User: The target is the Cupin 2 conserved barrel domain-containing protein from Fusobacterium ulcerans.

Target sequence: MKKLYSFNQSEGKLIDKIINDDILMINHIILNKGEFLPEHCSNSNVYMVVVQGTITLQLGNKSEEEHINGTIVNIPNNIKMNVSNKSDGQLEFFVLKVLNPKLYQD

Starting binder: SLKERKLTEEEIEELSEEEFEASKEQLRSNVKKYAKEIIEAGGDLEELDKLIEVLIALFNAENKYVTEKVKKKVKKYMNEVVEEVLQ

Every structure and binding effect discussed here is a computational prediction, not a measurement.

In the first trial, should Q to H at position 26 make the binder worse than the template, meaning the best design so far?

Advisor: No, predicted binding is about the same, so the template stays. Q26, in the binder's first helix, rests against target H40, whereas histidine makes no steady contact. Binder K33 gains a salt bridge to target E39, which may compensate.

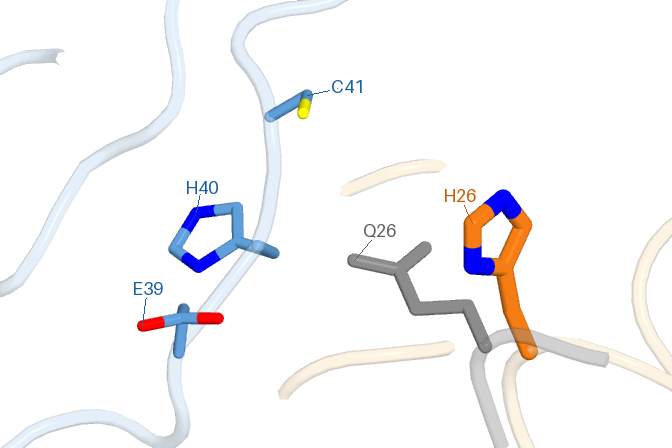
Q to H at position 26 near target E39, H40 and C41, with the old side chain gray, the new one orange and target residues blue. Throughout, dashed lines are the polar contacts of just the one model drawn; the text follows the consensus of the predictions, so the two can differ.

User: Do Y to W at position 34 and L to H at position 58 make a stronger binder?

Advisor: No, it is predicted to be weaker. In the template, Y34 lies against target F36 and P38 and hydrogen-bonds to the E39 backbone, while L58, in the second helix, covers P38 and H40. The variant cannot be placed reliably, and either the added bulk or the added polarity could be responsible.

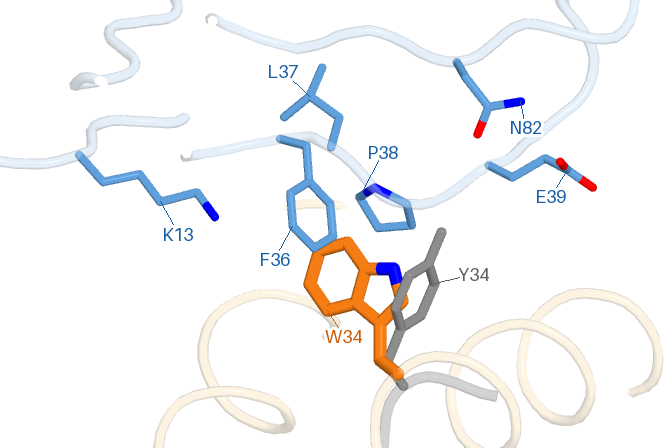
Y to W at position 34, with target F36, P38 and E39.

User: Are N to Q at position 30 and A to P at position 61 favourable?

Advisor: They are predicted to be strongly unfavourable, with no dependable bound structure. N30 normally hydrogen-bonds to the backbone of target E39, and the A61 backbone bonds to target N27. Proline lacks an amide hydrogen and strains helices, making it a suspect, though the longer glutamine may also matter.

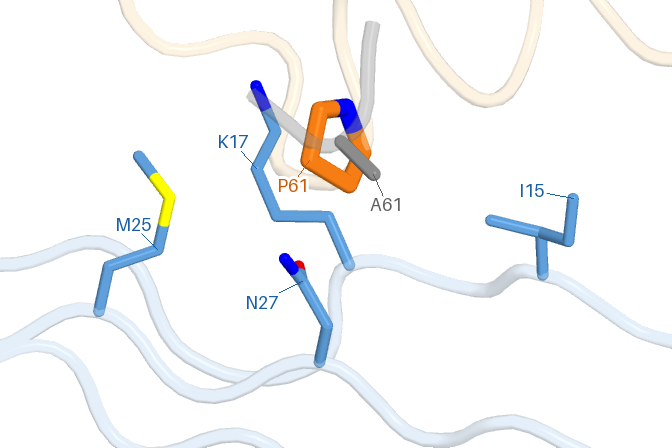
A to P at position 61, overlaid on the template's pose, with target I15, K17 and N27.

User: How do Q to K at position 26 and K to R at position 64 compare with the template?

Advisor: They probably underperform it by a wide margin. Loop residue K64 hydrogen-bonds with target N20 and D21, forms a salt bridge with D22 and lies close to K102. Arginine keeps the charge, but its broader tip may not fit. With position 26 also changed and the binding geometry uncertain, the cause stays open.

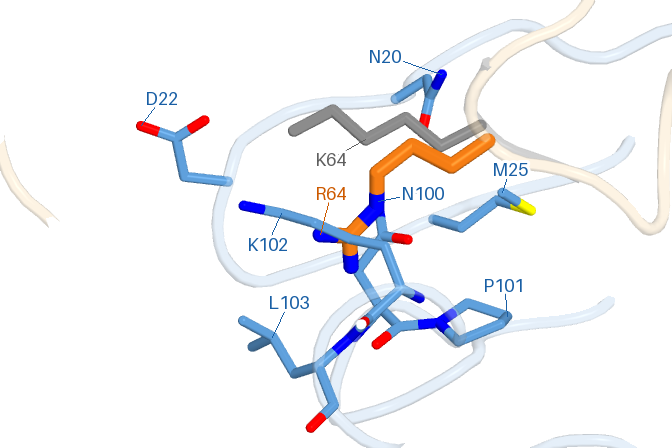
K to R at position 64, overlaid on the template's pose, with target N20, D22 and K102.

User: Does L to E at position 58 hold the target more firmly?

Advisor: No, less firmly in the prediction, and no convincing complex emerges. Leucine covers the rings of target P38 and H40, where burying a charge would likely be costly.

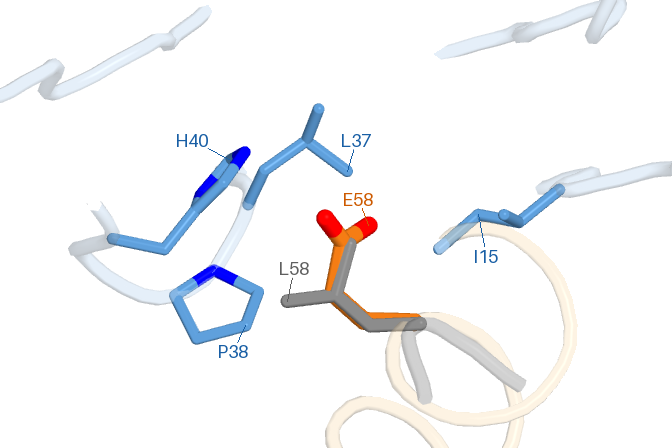
L to E at position 58, with target L37, P38 and H40.

User: Should L to T at position 58 with E to Q at position 62 bind worse?

Advisor: No, it should bind about the same, and the template is unchanged. T58 still touches target P38 but no longer H40. Q62 also loses H40, keeps its backbone bond to target N43, and replaces the salt bridge to K97 with a hydrogen bond. Those H40 contacts and the charge seem dispensable in this combination.

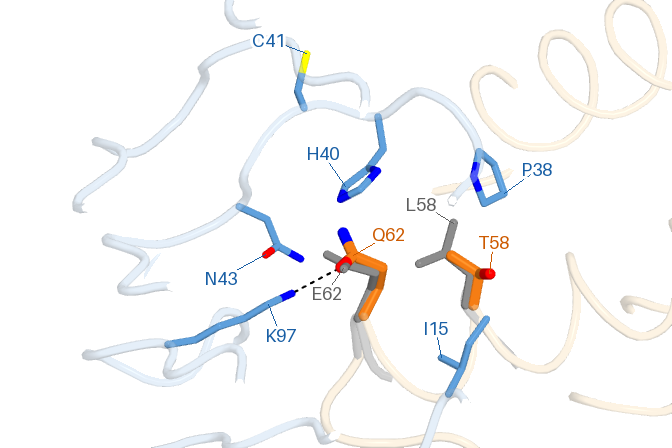
L to T at position 58 and E to Q at position 62, with target P38, H40, N43 and K97.

User: Is the variant with L to F at position 58 a stronger binder?

Advisor: Yes, it is predicted to be stronger and becomes the template. Phenylalanine keeps target P38 and H40 and also reaches L37, so a broad nonpolar ring seems to suit this patch. Binder K33 also pairs with target E39, while binder V54 loses target P38 and A57 eases away from I15.

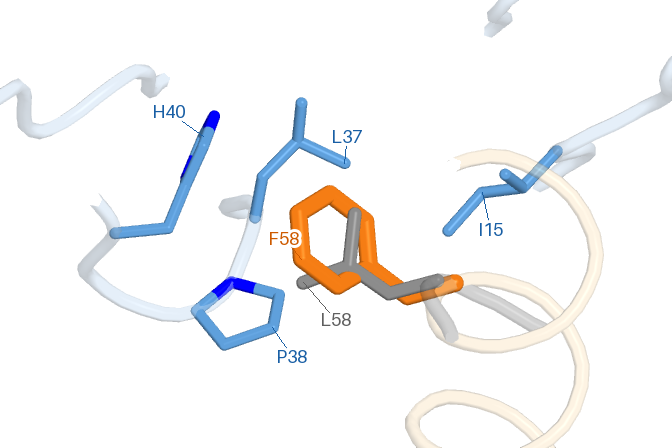
L to F at position 58, with target L37, P38 and H40.

User: Are E to R at position 4 and E to R at position 19 favourable?

Advisor: Favourable, by prediction, and both join the template. Neither glutamate has a steady target contact, nor does R4, but R19 in the first helix reaches target Q105. That contact or the more positive overall charge could help, and neither substitution can be credited alone.

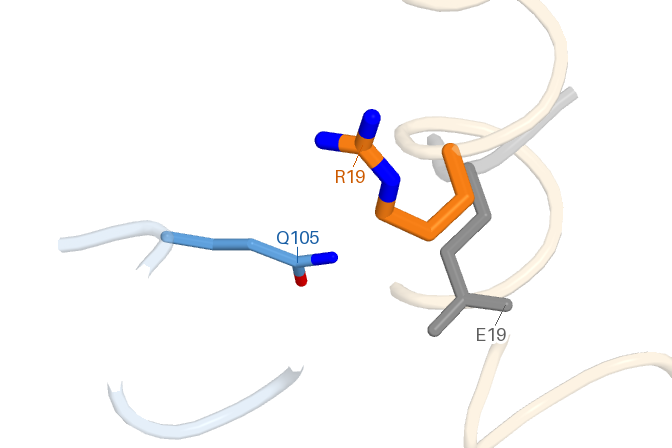
E to R at position 19, with target Q105.

User: How do V to N at position 54 and A to S at position 57 affect the binder?

Advisor: The variant probably underperforms the template. In the second helix, position 54 still leans on target K13 and position 57 still grazes I15, which binder F58 now touches too. The contacts do not explain the decline.

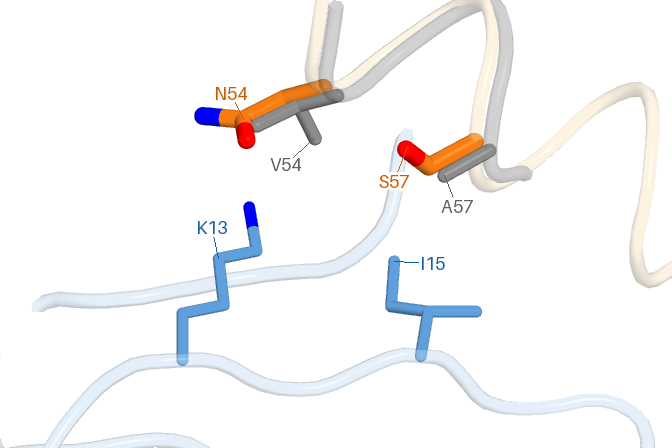
V to N at position 54 and A to S at position 57, with target K13 and I15.

User: Does E to A at position 47 give a firmer hold?

Advisor: No, the modelled hold is far weaker, and the binder's placement becomes unreliable. E47, in the second helix, has no steady target contact, so any effect is presumably indirect, perhaps through the binder's fold or charge.

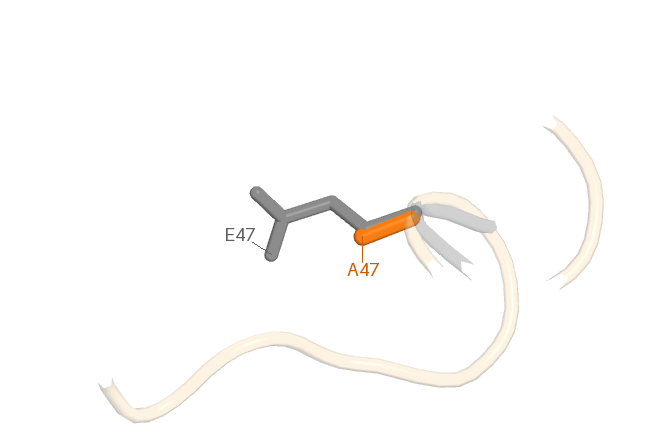
E to A at position 47, overlaid on the template's pose, with no target residue near enough to draw.

User: Should R to T at position 19 bind worse?

Advisor: No, it should bind about as well, and R19 stays. Threonine no longer reaches target Q105, and binder L15 and K64 stop packing against target K102 and N20, respectively. This suggests the Q105 contact contributes little.

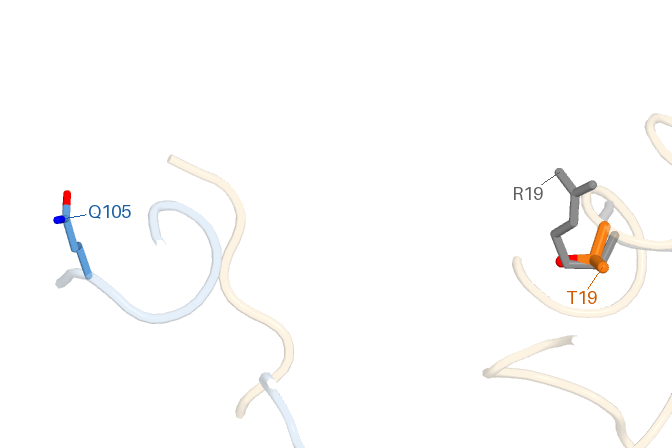
R to T at position 19, with target Q105.

User: Do L to E at position 15 and Y to P at position 34 make a stronger binder?

Advisor: No, a far weaker one is predicted. Position 15 loses target K102, position 34 loses F36, P38 and E39, and the binder shifts. Proline removes an aromatic ring and may distort the first helix, though the charge at position 15 could share the blame.

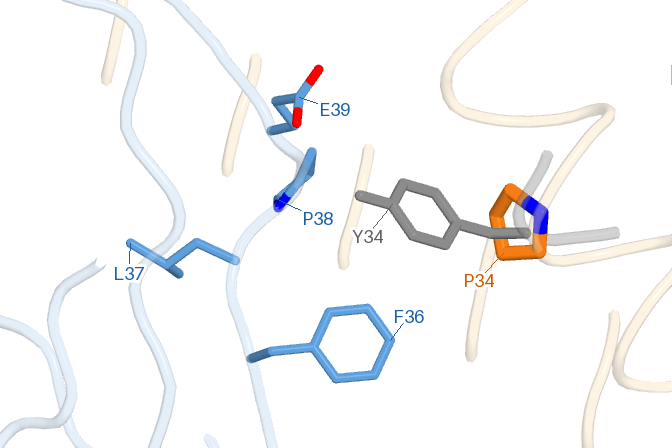
Y to P at position 34, with target F36, P38 and E39.

User: Are L to K at position 2 and F to Y at position 58 favourable?

Advisor: They look strongly unfavourable in the prediction. K2 gives up leucine's hydrophobic contact with target L103. Y58 keeps target L37 and P38, adds I15 and hydrogen-bonds to H40, but binder E62 loses its backbone bond to target N43 amid other rearrangements. Either substitution could be the cause, and a new hydrogen bond is no guarantee of improvement.

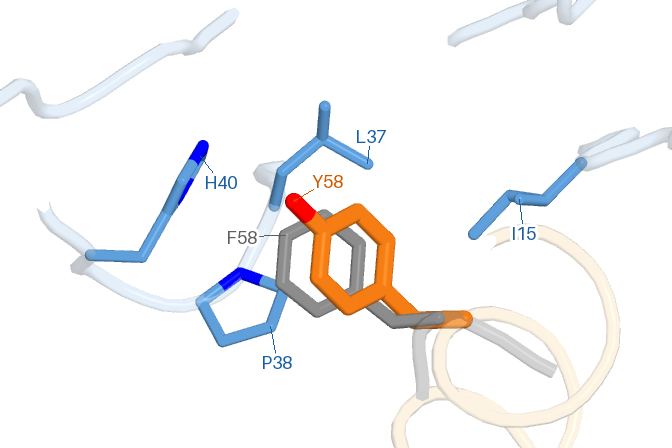
F to Y at position 58, with target I15, L37, P38 and H40.

User: How do N to Y at position 30 and V to N at position 54 compare with the template?

Advisor: They probably outperform it, and both are carried forward. Y30 keeps the hydrogen bond to the target E39 backbone and adds packing against P38, while N54 stays on K13. Binder N60 gains a bond to target K17, although Y34 loses its bond to E39, L55 leaves P38 and F58 leaves L37. Tyrosine's double role is a plausible reason, but it is not tested alone.

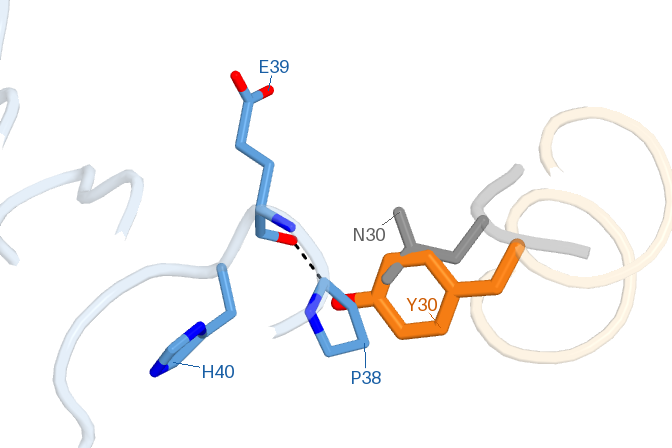
N to Y at position 30, with target P38, E39 and H40.

User: Do R to E at position 19 and N to R at position 60 bind the target more firmly?

Advisor: No, much less firmly, as computed. Position 19 loses an already faint touch on target Q105. R60 keeps the backbone bond to target K17 but trades asparagine's side-chain hydrogen bond for a close approach of positive charges, which may repel.

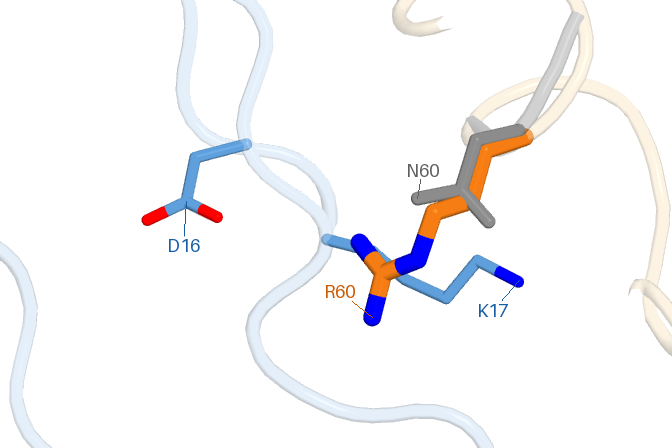
N to R at position 60, with target D16 and K17.

User: Should N to R at position 60 with A to D at position 61 bind worse?

Advisor: Yes, it should be far worse, and no trustworthy complex forms. Arginine would again face target K17, and aspartate brings bulk and charge where the binder's backbone meets target N27. Either could be disruptive.

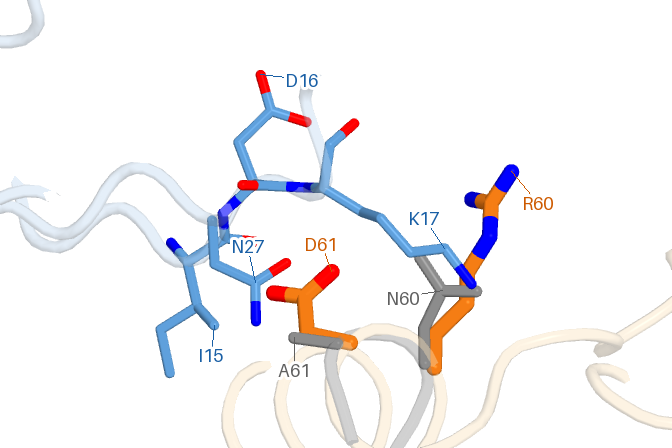
N to R at position 60 and A to D at position 61, overlaid on the template's pose, with target I15, K17 and N27.

User: Do R to Q at position 19 and Y to F at position 30 make a stronger binder?

Advisor: No, it is expected to be weaker. Q19 misses target Q105, and F30 packs against P38 and E39 without the hydrogen bond to E39. Binder K64 also loses a bond to target N20. Since threonine is tolerated at position 19, the missing tyrosine hydroxyl is the likelier cause.

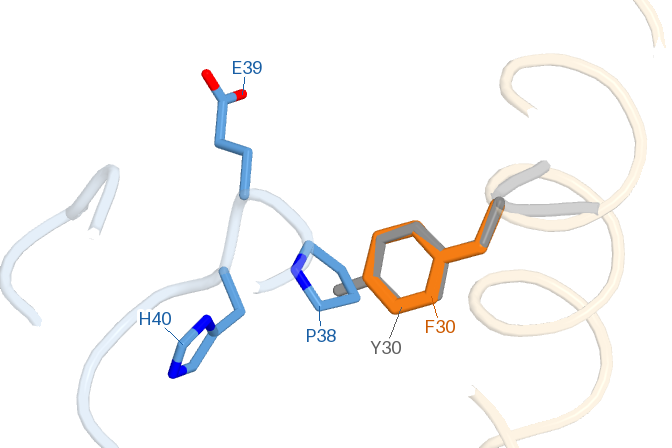
Y to F at position 30, with target P38, E39 and H40.

User: Are Y to K at position 30 and Y to L at position 65 favourable?

Advisor: They are predicted to be highly unfavourable, leaving the bound arrangement uncertain. The template's Y30 engages target P38 and E39, and loop residue Y65 lies against target K102. Losing either ring could matter.

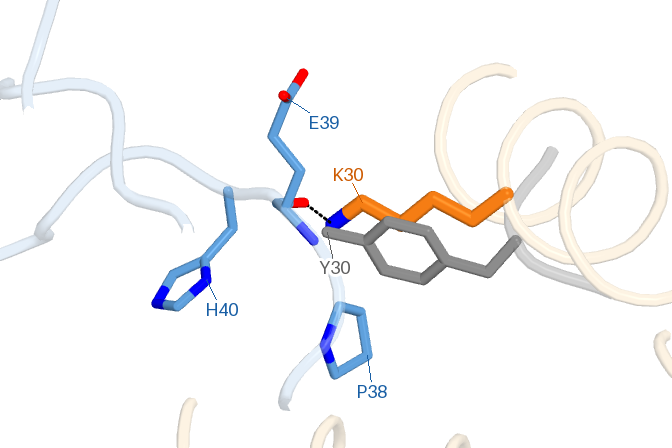
Y to K at position 30, with target P38, E39 and H40.

User: How does A to L at position 61 affect the binder?

Advisor: It probably falls far below the template. Leucine presses against target I15 and N27, replacing alanine's backbone bond to N27. Binder N60, E62 and K64 each lose a hydrogen bond, to target K17, N43 and N20 respectively. Despite new bonds from binder Y34 and N54, the bulk seems to pry this stretch out of position.

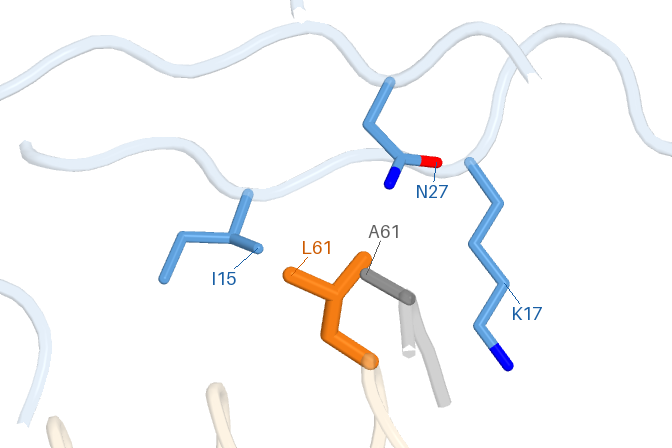
A to L at position 61, with target I15, K17 and N27.

User: Which design is best overall, and what does this target want?

Advisor: The best carries R4, R19, Y30, N54 and F58, and is predicted to bind far better than the starting design.

Final binder: SLKRRKLTEEEIEELSEERFEASKEQLRSYVKKYAKEIIEAGGDLEELDKLIENLIAFFNAENKYVTEKVKKKVKKYMNEVVEEVLQ

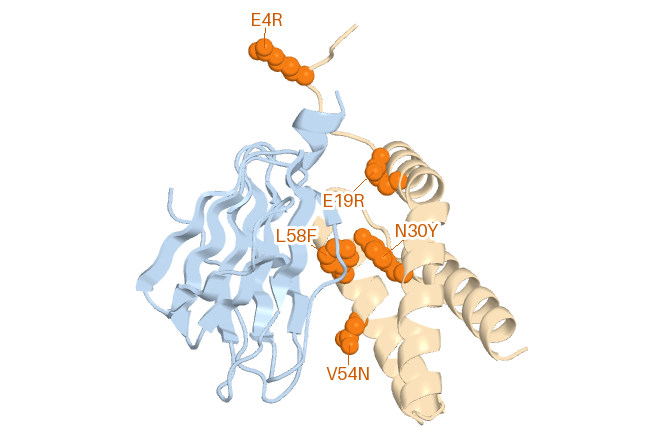
The final complex, with the target pale blue, the binder pale orange and side chains that differ from the start as orange spheres.

The predictions favor aromatic cover around target P38: phenylalanine at binder position 58, tyrosine at 34 beside target F36, and tyrosine at 30, whose hydroxyl can bond to the E39 backbone.

They also favor preserving binder positions 60 to 65, which hydrogen-bond to target K17, N20, D21, N27 and N43. Position 61 appears to need a small residue such as alanine. Neutral N60 suits target K17, position 62 can meet K97 with glutamate or glutamine, K64 pairs with D22, and Y65 rests on K102.

The clearest things to avoid are glutamate at 58, bulk at 61 and alanine at 47, even though that site makes no steady contact. Helix prolines and arginine at 60 also fare badly in the predictions, though only ever alongside other substitutions.